Side-chain substitutions in a minibinder against a flavodoxin domain

The target was a flavodoxin domain-containing protein from the Terrabacteria group. Its binding site was formed mostly by loops, with some helical residues, and mixed aromatic and aliphatic side chains with basic ones.

Target sequence, possibly one domain of the protein: MKTAIVYYSKHHENTKKLLDAIAQKYEVTLINVTCPETDDLSEYDFVGFASGIYYGKMHKAVLQYAEKNLPEHKKVFFMYTCGIVRAAHTNSIRKIAEEKHAEILGEYGCIGFDTFGPLKLIGGKGKGHPNAEEIRGAVEFYKEIATV

Starting minibinder, 76 residues: GPSPRKRRLMRLLEEALEELGRAIDRTKRREEYDEELLDEMMEFWDAVVDLDELGMSEDQLEKAIAIMEEMIRRAQ

Predicted complex (target, then binder):
Amino acid sequence: MKTAIVYYSKHHENTKKLLDAIAQKYEVTLINVTCPETDDLSEYDFVGFASGIYYGKMHKAVLQYAEKNLPEHKKVFFMYTCGIVRAAHTNSIRKIAEEKHAEILGEYGCIGFDTFGPLKLIGGKGKGHPNAEEIRGAVEFYKEIATV
Amino acid sequence: GPSPRKRRLMRLLEEALEELGRAIDRTKRREEYDEELLDEMMEFWDAVVDLDELGMSEDQLEKAIAIMEEMIRRAQ
Repeated sequence: MKTAIVYYSKHHENTKKLLDAIAQKYEVTLINVTCPETDDLSEYDFVGFASGIYYGKMHKAVLQYAEKNLPEHKKVFFMYTCGIVRAAHTNSIRKIAEEKHAEILGEYGCIGFDTFGPLKLIGGKGKGHPNAEEIRGAVEFYKEIATV
Repeated sequence: GPSPRKRRLMRLLEEALEELGRAIDRTKRREEYDEELLDEMMEFWDAVVDLDELGMSEDQLEKAIAIMEEMIRRAQ
């Protein structure tokens, strides 16, 4: 069973920390949308989409990649880092997946910021996130997805 | 209740957030723009939009406002 996770993560790489933890325990292919190894997702049984939240949505590069390259009827999941976990944060990627008739297996969100650490500068929430518990949660989320 | 100074800072934060949103919208409409700056503006907007201003210190409010004002200036 083969899994690809298509992601956008920069600067502090807080989304990448979640994905690296998964990749340390499970065989997954991480595809960075800024320099994608491949546009062909046909070989993968599971496809994940991951990024921080930008103006209420996953990063546009992830959305564009999914719209162009997600095959019909794939099994998909979503992962994101954000200021506050909200179901609405995945509305746009979920709509793309639904238009491709994908089976949405679940989503995992936690606190963290990728491009700039603004809460670090203002001493707010997000400092120290994702923490060890949240990273473990991402690994357990993937484990549940992969055993279905 | 919050002090007069804190009430002023909370209002200024809301104003800066609205200005940042407008700067994001203007930047997205340009033919050329700083992609990294736009990403920083958008992520910071999400970080601030849901913060409990009443639970923030005056120092935190001041820093958040200054960060947004600098992003807006850089996006000019």

On the target, Ile53, Tyr54, Tyr55 and Gly56 formed one loop of the site. Tyr8, His11, His59 and Lys60 offered polar partners, another loop presented Gly83, Ile84 and Arg86, and the stretch from Phe113 to Ile122 supplied a largely hydrophobic surface. The starting binder laid its second helix across this site, with further contacts from its first and third helices. All structures and effects on binding described here were computed, and none was measured.

1. The combination E40V+W45F+K63W ranked about the same as the starting design. In the binder's second helix, Val40 rested against target Thr115, which Glu40 had only grazed, and Phe45 met target Tyr55 as Trp45 had. In the third helix, Trp63 reached target Lys120, whereas Lys63 had brushed Leu121 and Ile122. Binder Asp50 and Leu51 also gained contacts with target Gly83 and Leu121, respectively. The added contacts brought no net benefit, and the substitutions were not kept.

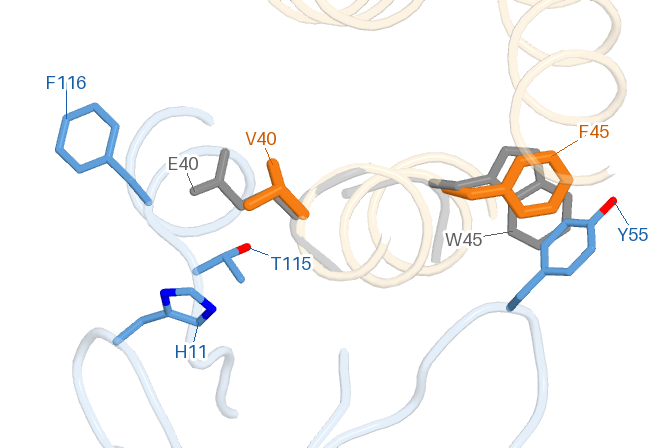
E40V+W45F beside target His11, Tyr55, Thr115 and Phe116, with old side chains in gray, new ones in orange and target residues in blue. In every panel, a dashed line is a polar contact in that particular model; the text counts only contacts that most of the models share.

2. The predicted effect of E36T+D46Y was strongly negative. In the binder's second helix, Glu36 had lain against target His11, while Asp46 had touched Ile53 and Tyr55 and hydrogen-bonded to the backbone of Tyr55 and Gly56. The variant could not be placed reliably on the target. A small carboxylate suits the backbone amides of a loop, and a bulky phenol probably could not replace it, although this trial did not separate the two substitutions.

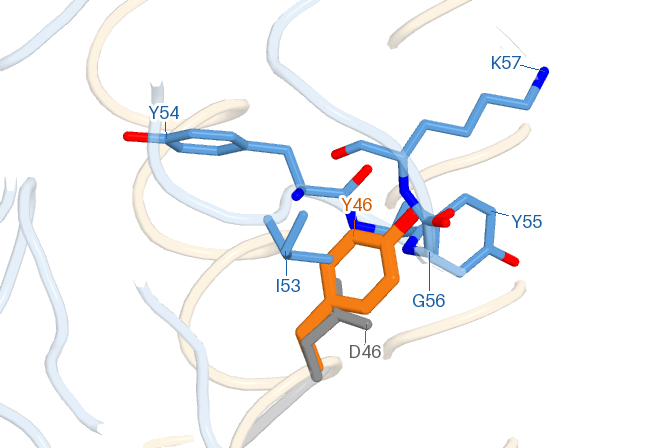
D46Y overlaid on the earlier design's pose, with target residues Ile53 to Lys57.

3. With E43M+W45Y, the ranking was essentially unchanged, and the starting design was retained. Binder Glu43 had hydrogen-bonded to target Asp114 and Thr115; Met43 gave up those bonds and lay among target His11, Tyr54, Asp114 and Phe116. Binder Tyr45 preserved the aromatic contact with target Tyr55. Farther along the second helix, Glu53 gained a salt bridge to target Arg86, while Asp46 lost contact with target Ile53. The gains and losses may have cancelled.

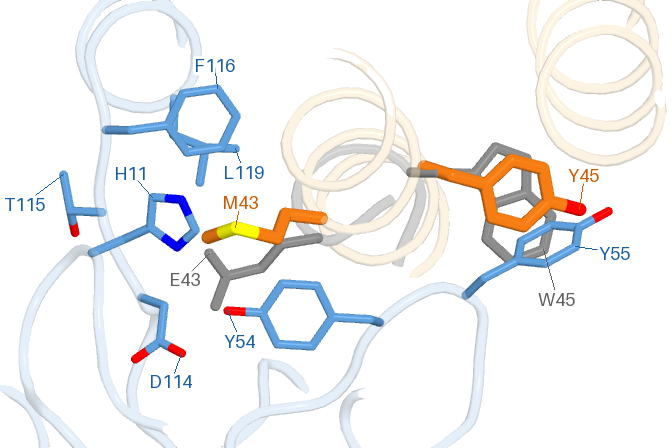
E43M+W45Y among target residues including His11, Tyr54, Tyr55, Asp114 and Phe116.

4. On its own, D46V ranked far worse than the starting design. No dependable model of the complex emerged. Valine is compact, but its side chain cannot accept the hydrogen bonds that binder Asp46 had made with the backbone of target Tyr55 and Gly56, and its branching is unfavorable in a helix. Changing this position alone was thus enough to disrupt the predicted interface, most likely through loss of those bonds.

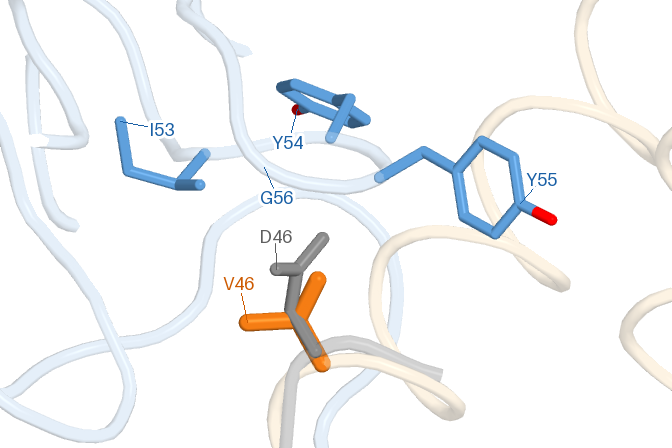
D46V superimposed on the earlier design's pose, next to target Ile53, Tyr54, Tyr55 and Gly56.

5. The pair I24V+A47P had a large negative predicted effect. Ile24, in the binder's first helix, had contacted target Tyr55, and Ala47, in the second, had sat against target Phe113. The variant's position on the target was uncertain. Proline lacks the amide hydrogen needed within a helix and plausibly distorted the segment next to binder Asp46, though the shorter side chain at position 24 may also have contributed.

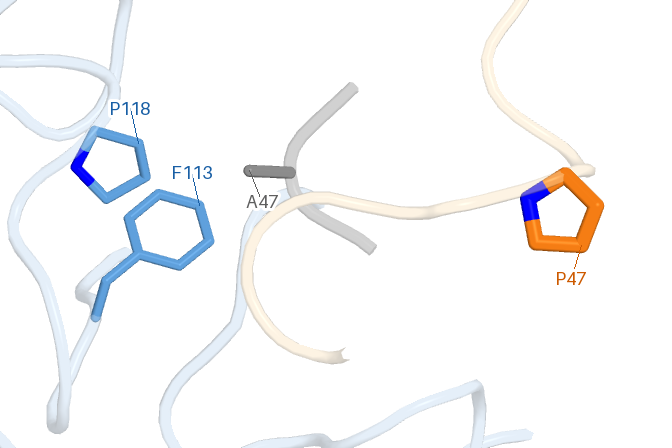
A47P laid onto the earlier design's pose, near target Phe113 and Pro118.

6. Introducing D39I gave a design that ranked far worse. From the binder's second helix, Asp39 had hydrogen-bonded to target Tyr8 and His59 and rested against Tyr54. With isoleucine there, no convincing bound arrangement was found. A hydrocarbon side chain offers no hydrogen-bonding partner to a hydroxyl or an imidazole, which suggested that this part of the site required a polar group.

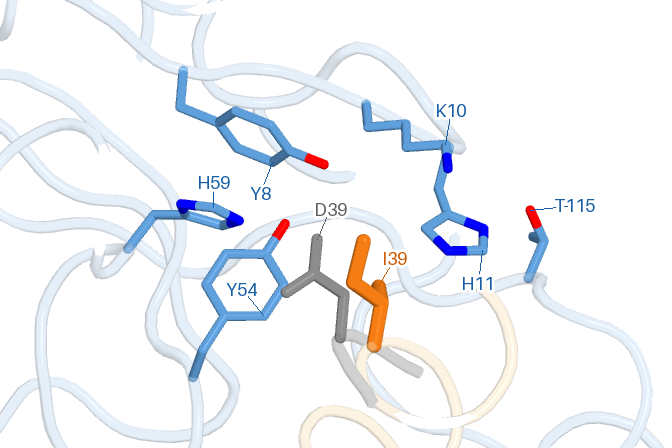
D39I with nearby target residues, including Tyr8, His11, Tyr54 and His59.

7. For I24M+D46M, the predicted effect was again strongly negative. Binder Ile24 and Asp46 had both met target Tyr55, but the new complex was too uncertain for contacts to be assigned. Methionine is flexible and well suited to helices, so the result fitted the idea that position 46 needed its carboxylate as well as a good steric fit. The share owed to I24M remained unknown.

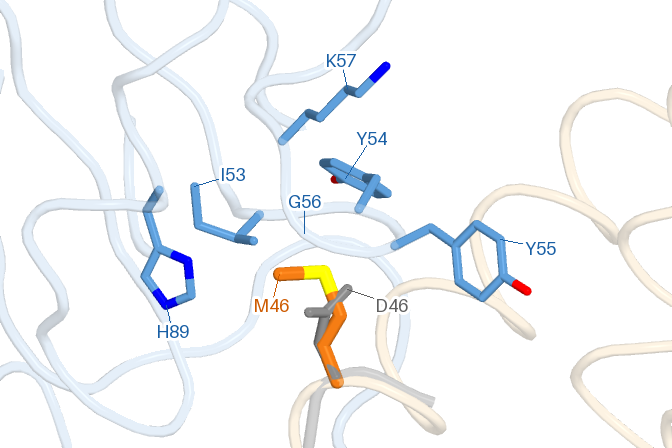
D46M overlaid on the earlier design's pose, with target Ile53 to Lys57 and His89.

8. The single substitution E43M ranked better and became the best design so far. In place of the glutamate's hydrogen bonds to target Asp114 and Thr115, binder Met43 settled against the rings of target His11 and Tyr54. Binder Asp50 gained contact with target Gly83, and binder Glu53 met Ile84 and formed a salt bridge with Arg86. An uncharged, pliable side chain may have suited the aromatic surroundings better. By comparison, W45Y appeared to have offset this benefit in trial 3.

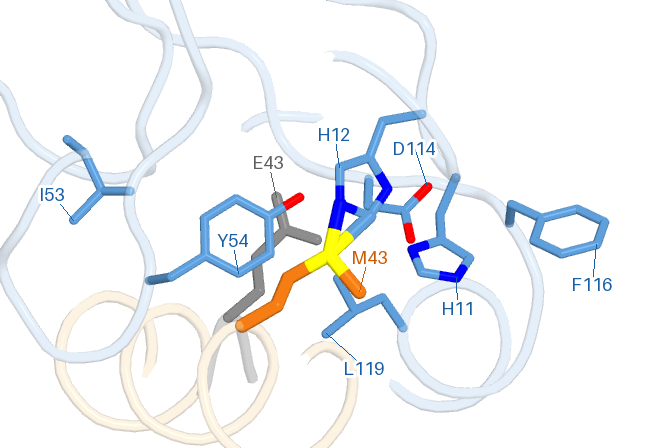
E43M among target residues including His11, Tyr54, Asp114 and Phe116.

9. Added to the design carrying Met43, M42W ranked far worse. Met42, in the binder's second helix, had fitted against target Tyr54 and Tyr55, close enough for a hydrogen bond between its backbone and that of Tyr55. The tryptophan variant had no reliable placement. Its large, rigid indole was probably too bulky for so close an approach.

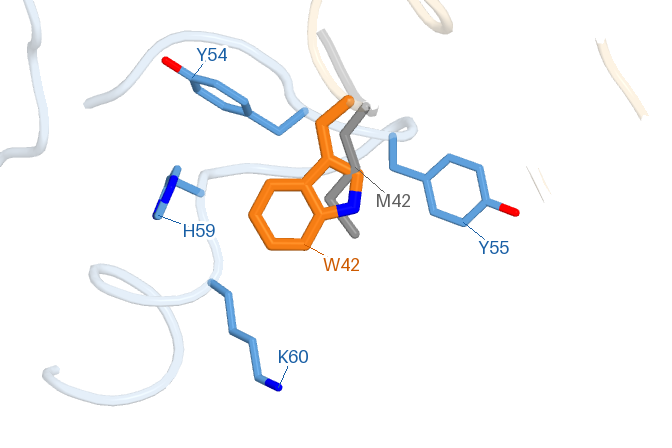
M42W beside target Tyr54, Tyr55, His59 and Lys60.

10. Combining D39W+D46Q produced a large negative predicted effect. This removed both the binder aspartate bonded to target Tyr8 and His59 and the one bonded to the backbone of Tyr55 and Gly56, and the complex could not be modelled with confidence. Glutamine can form hydrogen bonds, but it is longer than aspartate and uncharged. Whether it would have been tolerated without the bulky Trp39 was not tested.

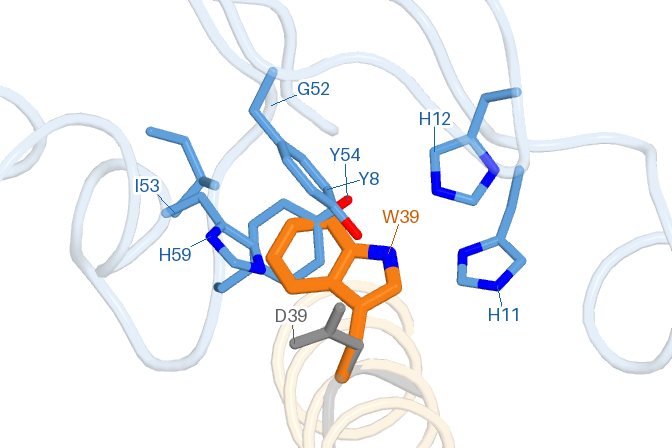
D39W superimposed on the earlier design's pose, near target residues including Tyr8, His11, Tyr54 and His59.

11. The M42Q variant ranked worse than the best design so far. Binder Gln42 still lay against target Tyr54 and Tyr55, but the backbone hydrogen bond to Tyr55 was absent. Farther along the helix, Asp50 lost target Gly83, and Glu53 lost Ile84 and Arg86. Glutamine resembles methionine in size, which may explain why a bound arrangement survived, but its polar amide was probably a poorer partner for the tyrosine rings.

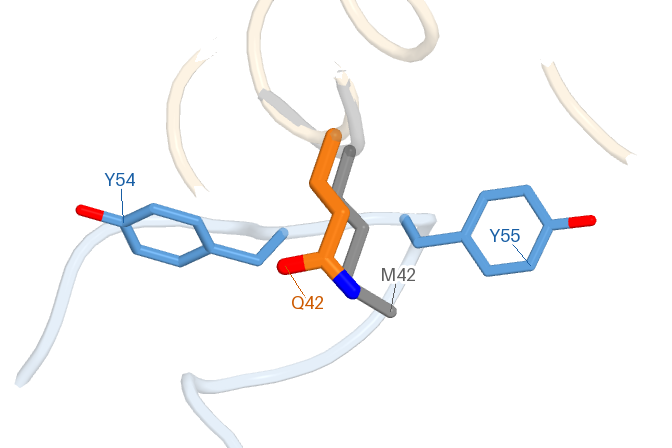
M42Q next to target Tyr54 and Tyr55.

12. The predicted effect of E53Y was negative, and E43M remained the only substitution carried forward. Glu53, in the binder's second helix, had touched target Ile84 and paired with Arg86, whereas Tyr53 found no lasting contact. Binder Asp50 also lost its contact with target Gly83 and a hydrogen bond to the Ile84 backbone, and binder Met43 parted from target His11. Removing the charge opposite the arginine apparently loosened the helix beyond the substituted position.

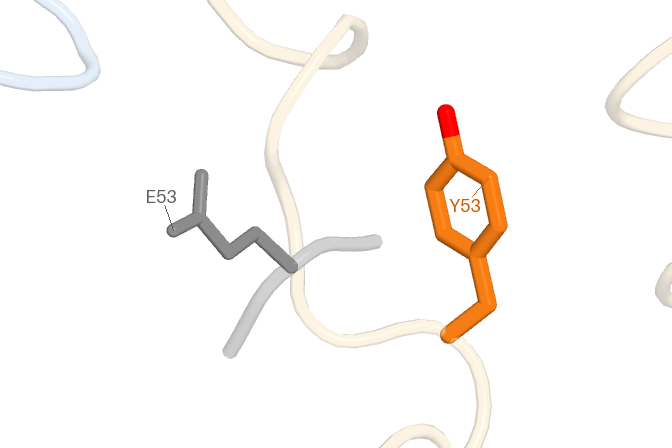
E53Y with the old binder laid onto the new pose and no target residue near enough to be drawn.

13. With D25E+K28E, the design ranked far better, and both first-helix substitutions were kept. In the preceding design, binder Asp25 and Lys28 had only skimmed target Tyr55. Glu25, longer by one methylene, both lay against that tyrosine and hydrogen-bonded to it, while Glu28 made a glancing contact with target Lys60. Binder Glu36 also gained contact with target His11. Better reach at position 25 and a more favorable charge near Lys60 were both plausible causes, but neither substitution was tested alone.

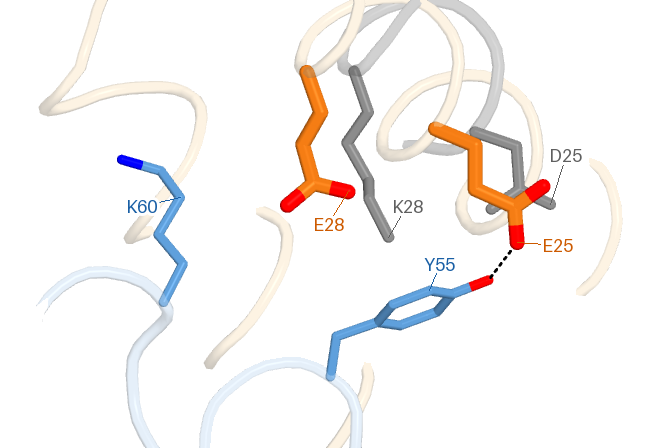
D25E+K28E with target Tyr55 and Lys60.

14. The pair E35Y+D39V ranked far worse than the best design so far. In the binder's second helix, Tyr35 hydrogen-bonded to target His59 in place of the salt bridge from Glu35 to Lys60. Val39 lost the aspartate's bonds to target Tyr8 and His59 and scarcely reached Tyr54. Binder Glu36, Met43 and Asp46 also lost contact with target His11, Tyr54 and Ile53, respectively. The result was consistent with a need for Asp39, although the broken salt bridge may have added to the cost.

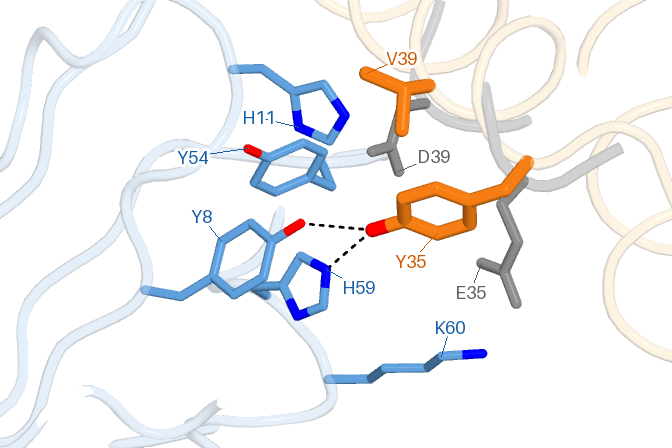
E35Y+D39V beside target Tyr8, His11, Tyr54, His59 and Lys60.

15. For E40Q, the predicted effect was about neutral, and the substitution was not adopted. Gln40, in the binder's second helix, leaned on target Phe116 just as Glu40 did in the best design so far. The two side chains have nearly the same shape, so charge seemed to matter little at this contact.

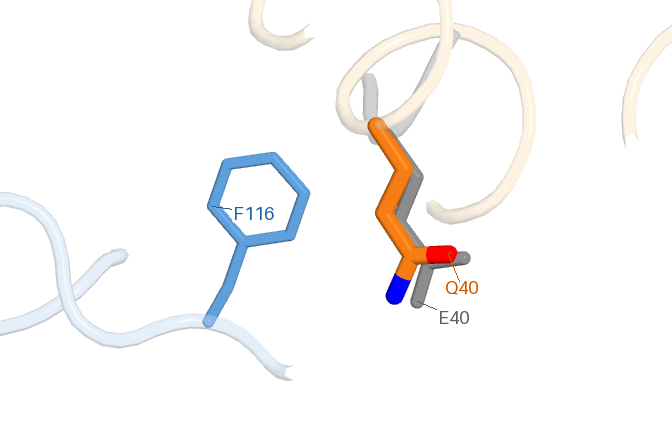
E40Q next to target Phe116.

16. The combination L13V+F44L+M71F ranked better and was kept. Position 13, in the binder's first helix, had no persistent target contact before or after. In the second helix, Phe44 had pressed against target Phe116, Pro118 and Ile122, whereas Leu44 only brushed Phe116, Leu119 and Ile122. In the third, Phe71 took over the methionine's contact with target Pro118, and Gln60 and Ile67 gained contacts with target Ile122. Binder Glu36 no longer lay against target His11, though it hydrogen-bonded to it. A smaller residue at position 44 may have let the third helix settle onto the hydrophobic surface, and aromatic rings pair well with proline, but the contacts did not reveal which substitution was responsible.

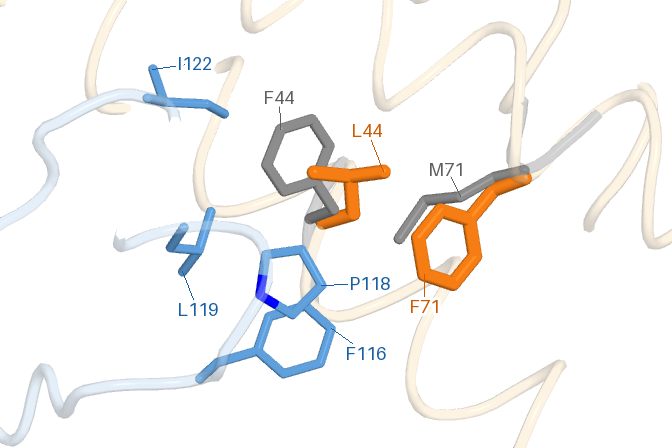
F44L+M71F with target Phe116, Pro118, Leu119 and Ile122.

The best design overall carried L13V+D25E+K28E+E43M+F44L+M71F. It ranked far better than the starting design, and its interface was predicted with confidence.

Final sequence: GPSPRKRRLMRLVEEALEELGRAIERTERREEYDEELLDEMMMLWDAVVDLDELGMSEDQLEKAIAIMEEFIRRAQ

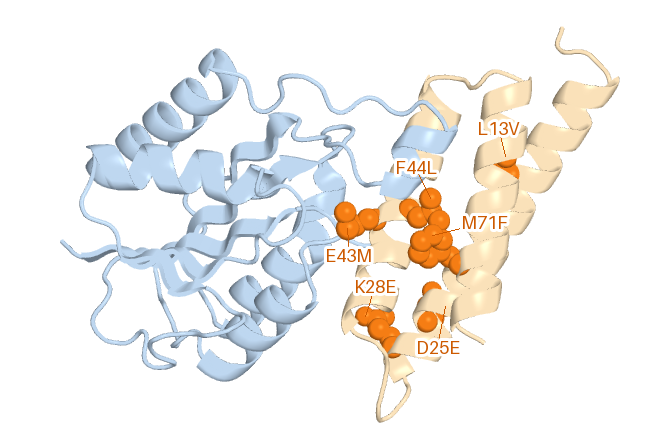
The whole final complex, with the target in pale blue, the binder in pale orange and side chains that differ from the start as orange spheres.

Against this target, the predictions favored a binder whose second helix carried two aspartates: Asp39 for target Tyr8 and His59, and Asp46 for the backbone of Tyr55 and Gly56. Between them, flexible nonpolar methionines at binder positions 42 and 43 suited the rings of target Tyr54, Tyr55 and His11. Acidic side chains matched the basic residues on either side, with binder Glu35 facing Lys60, and binder Asp50 and Glu53 facing Arg86. In the first helix, glutamates at positions 25 and 28 were favored as a pair, near target Tyr55 and Lys60. In the third, hydrophobic Ile67 and Phe71 covered the target surface around Pro118, Leu121 and Ile122, with Phe71 favored in combination with Val13 and Leu44.

The predictions argued against replacing either Asp39 or Asp46, placing a bulky or polar residue at binder position 42, or exchanging the acid at position 53 for an aromatic ring. Proline within the second helix was probably also best avoided. Binder position 40 appeared tolerant, and position 45 kept its contact with target Tyr55 with each aromatic residue tried, although tryptophan seemed preferable to tyrosine.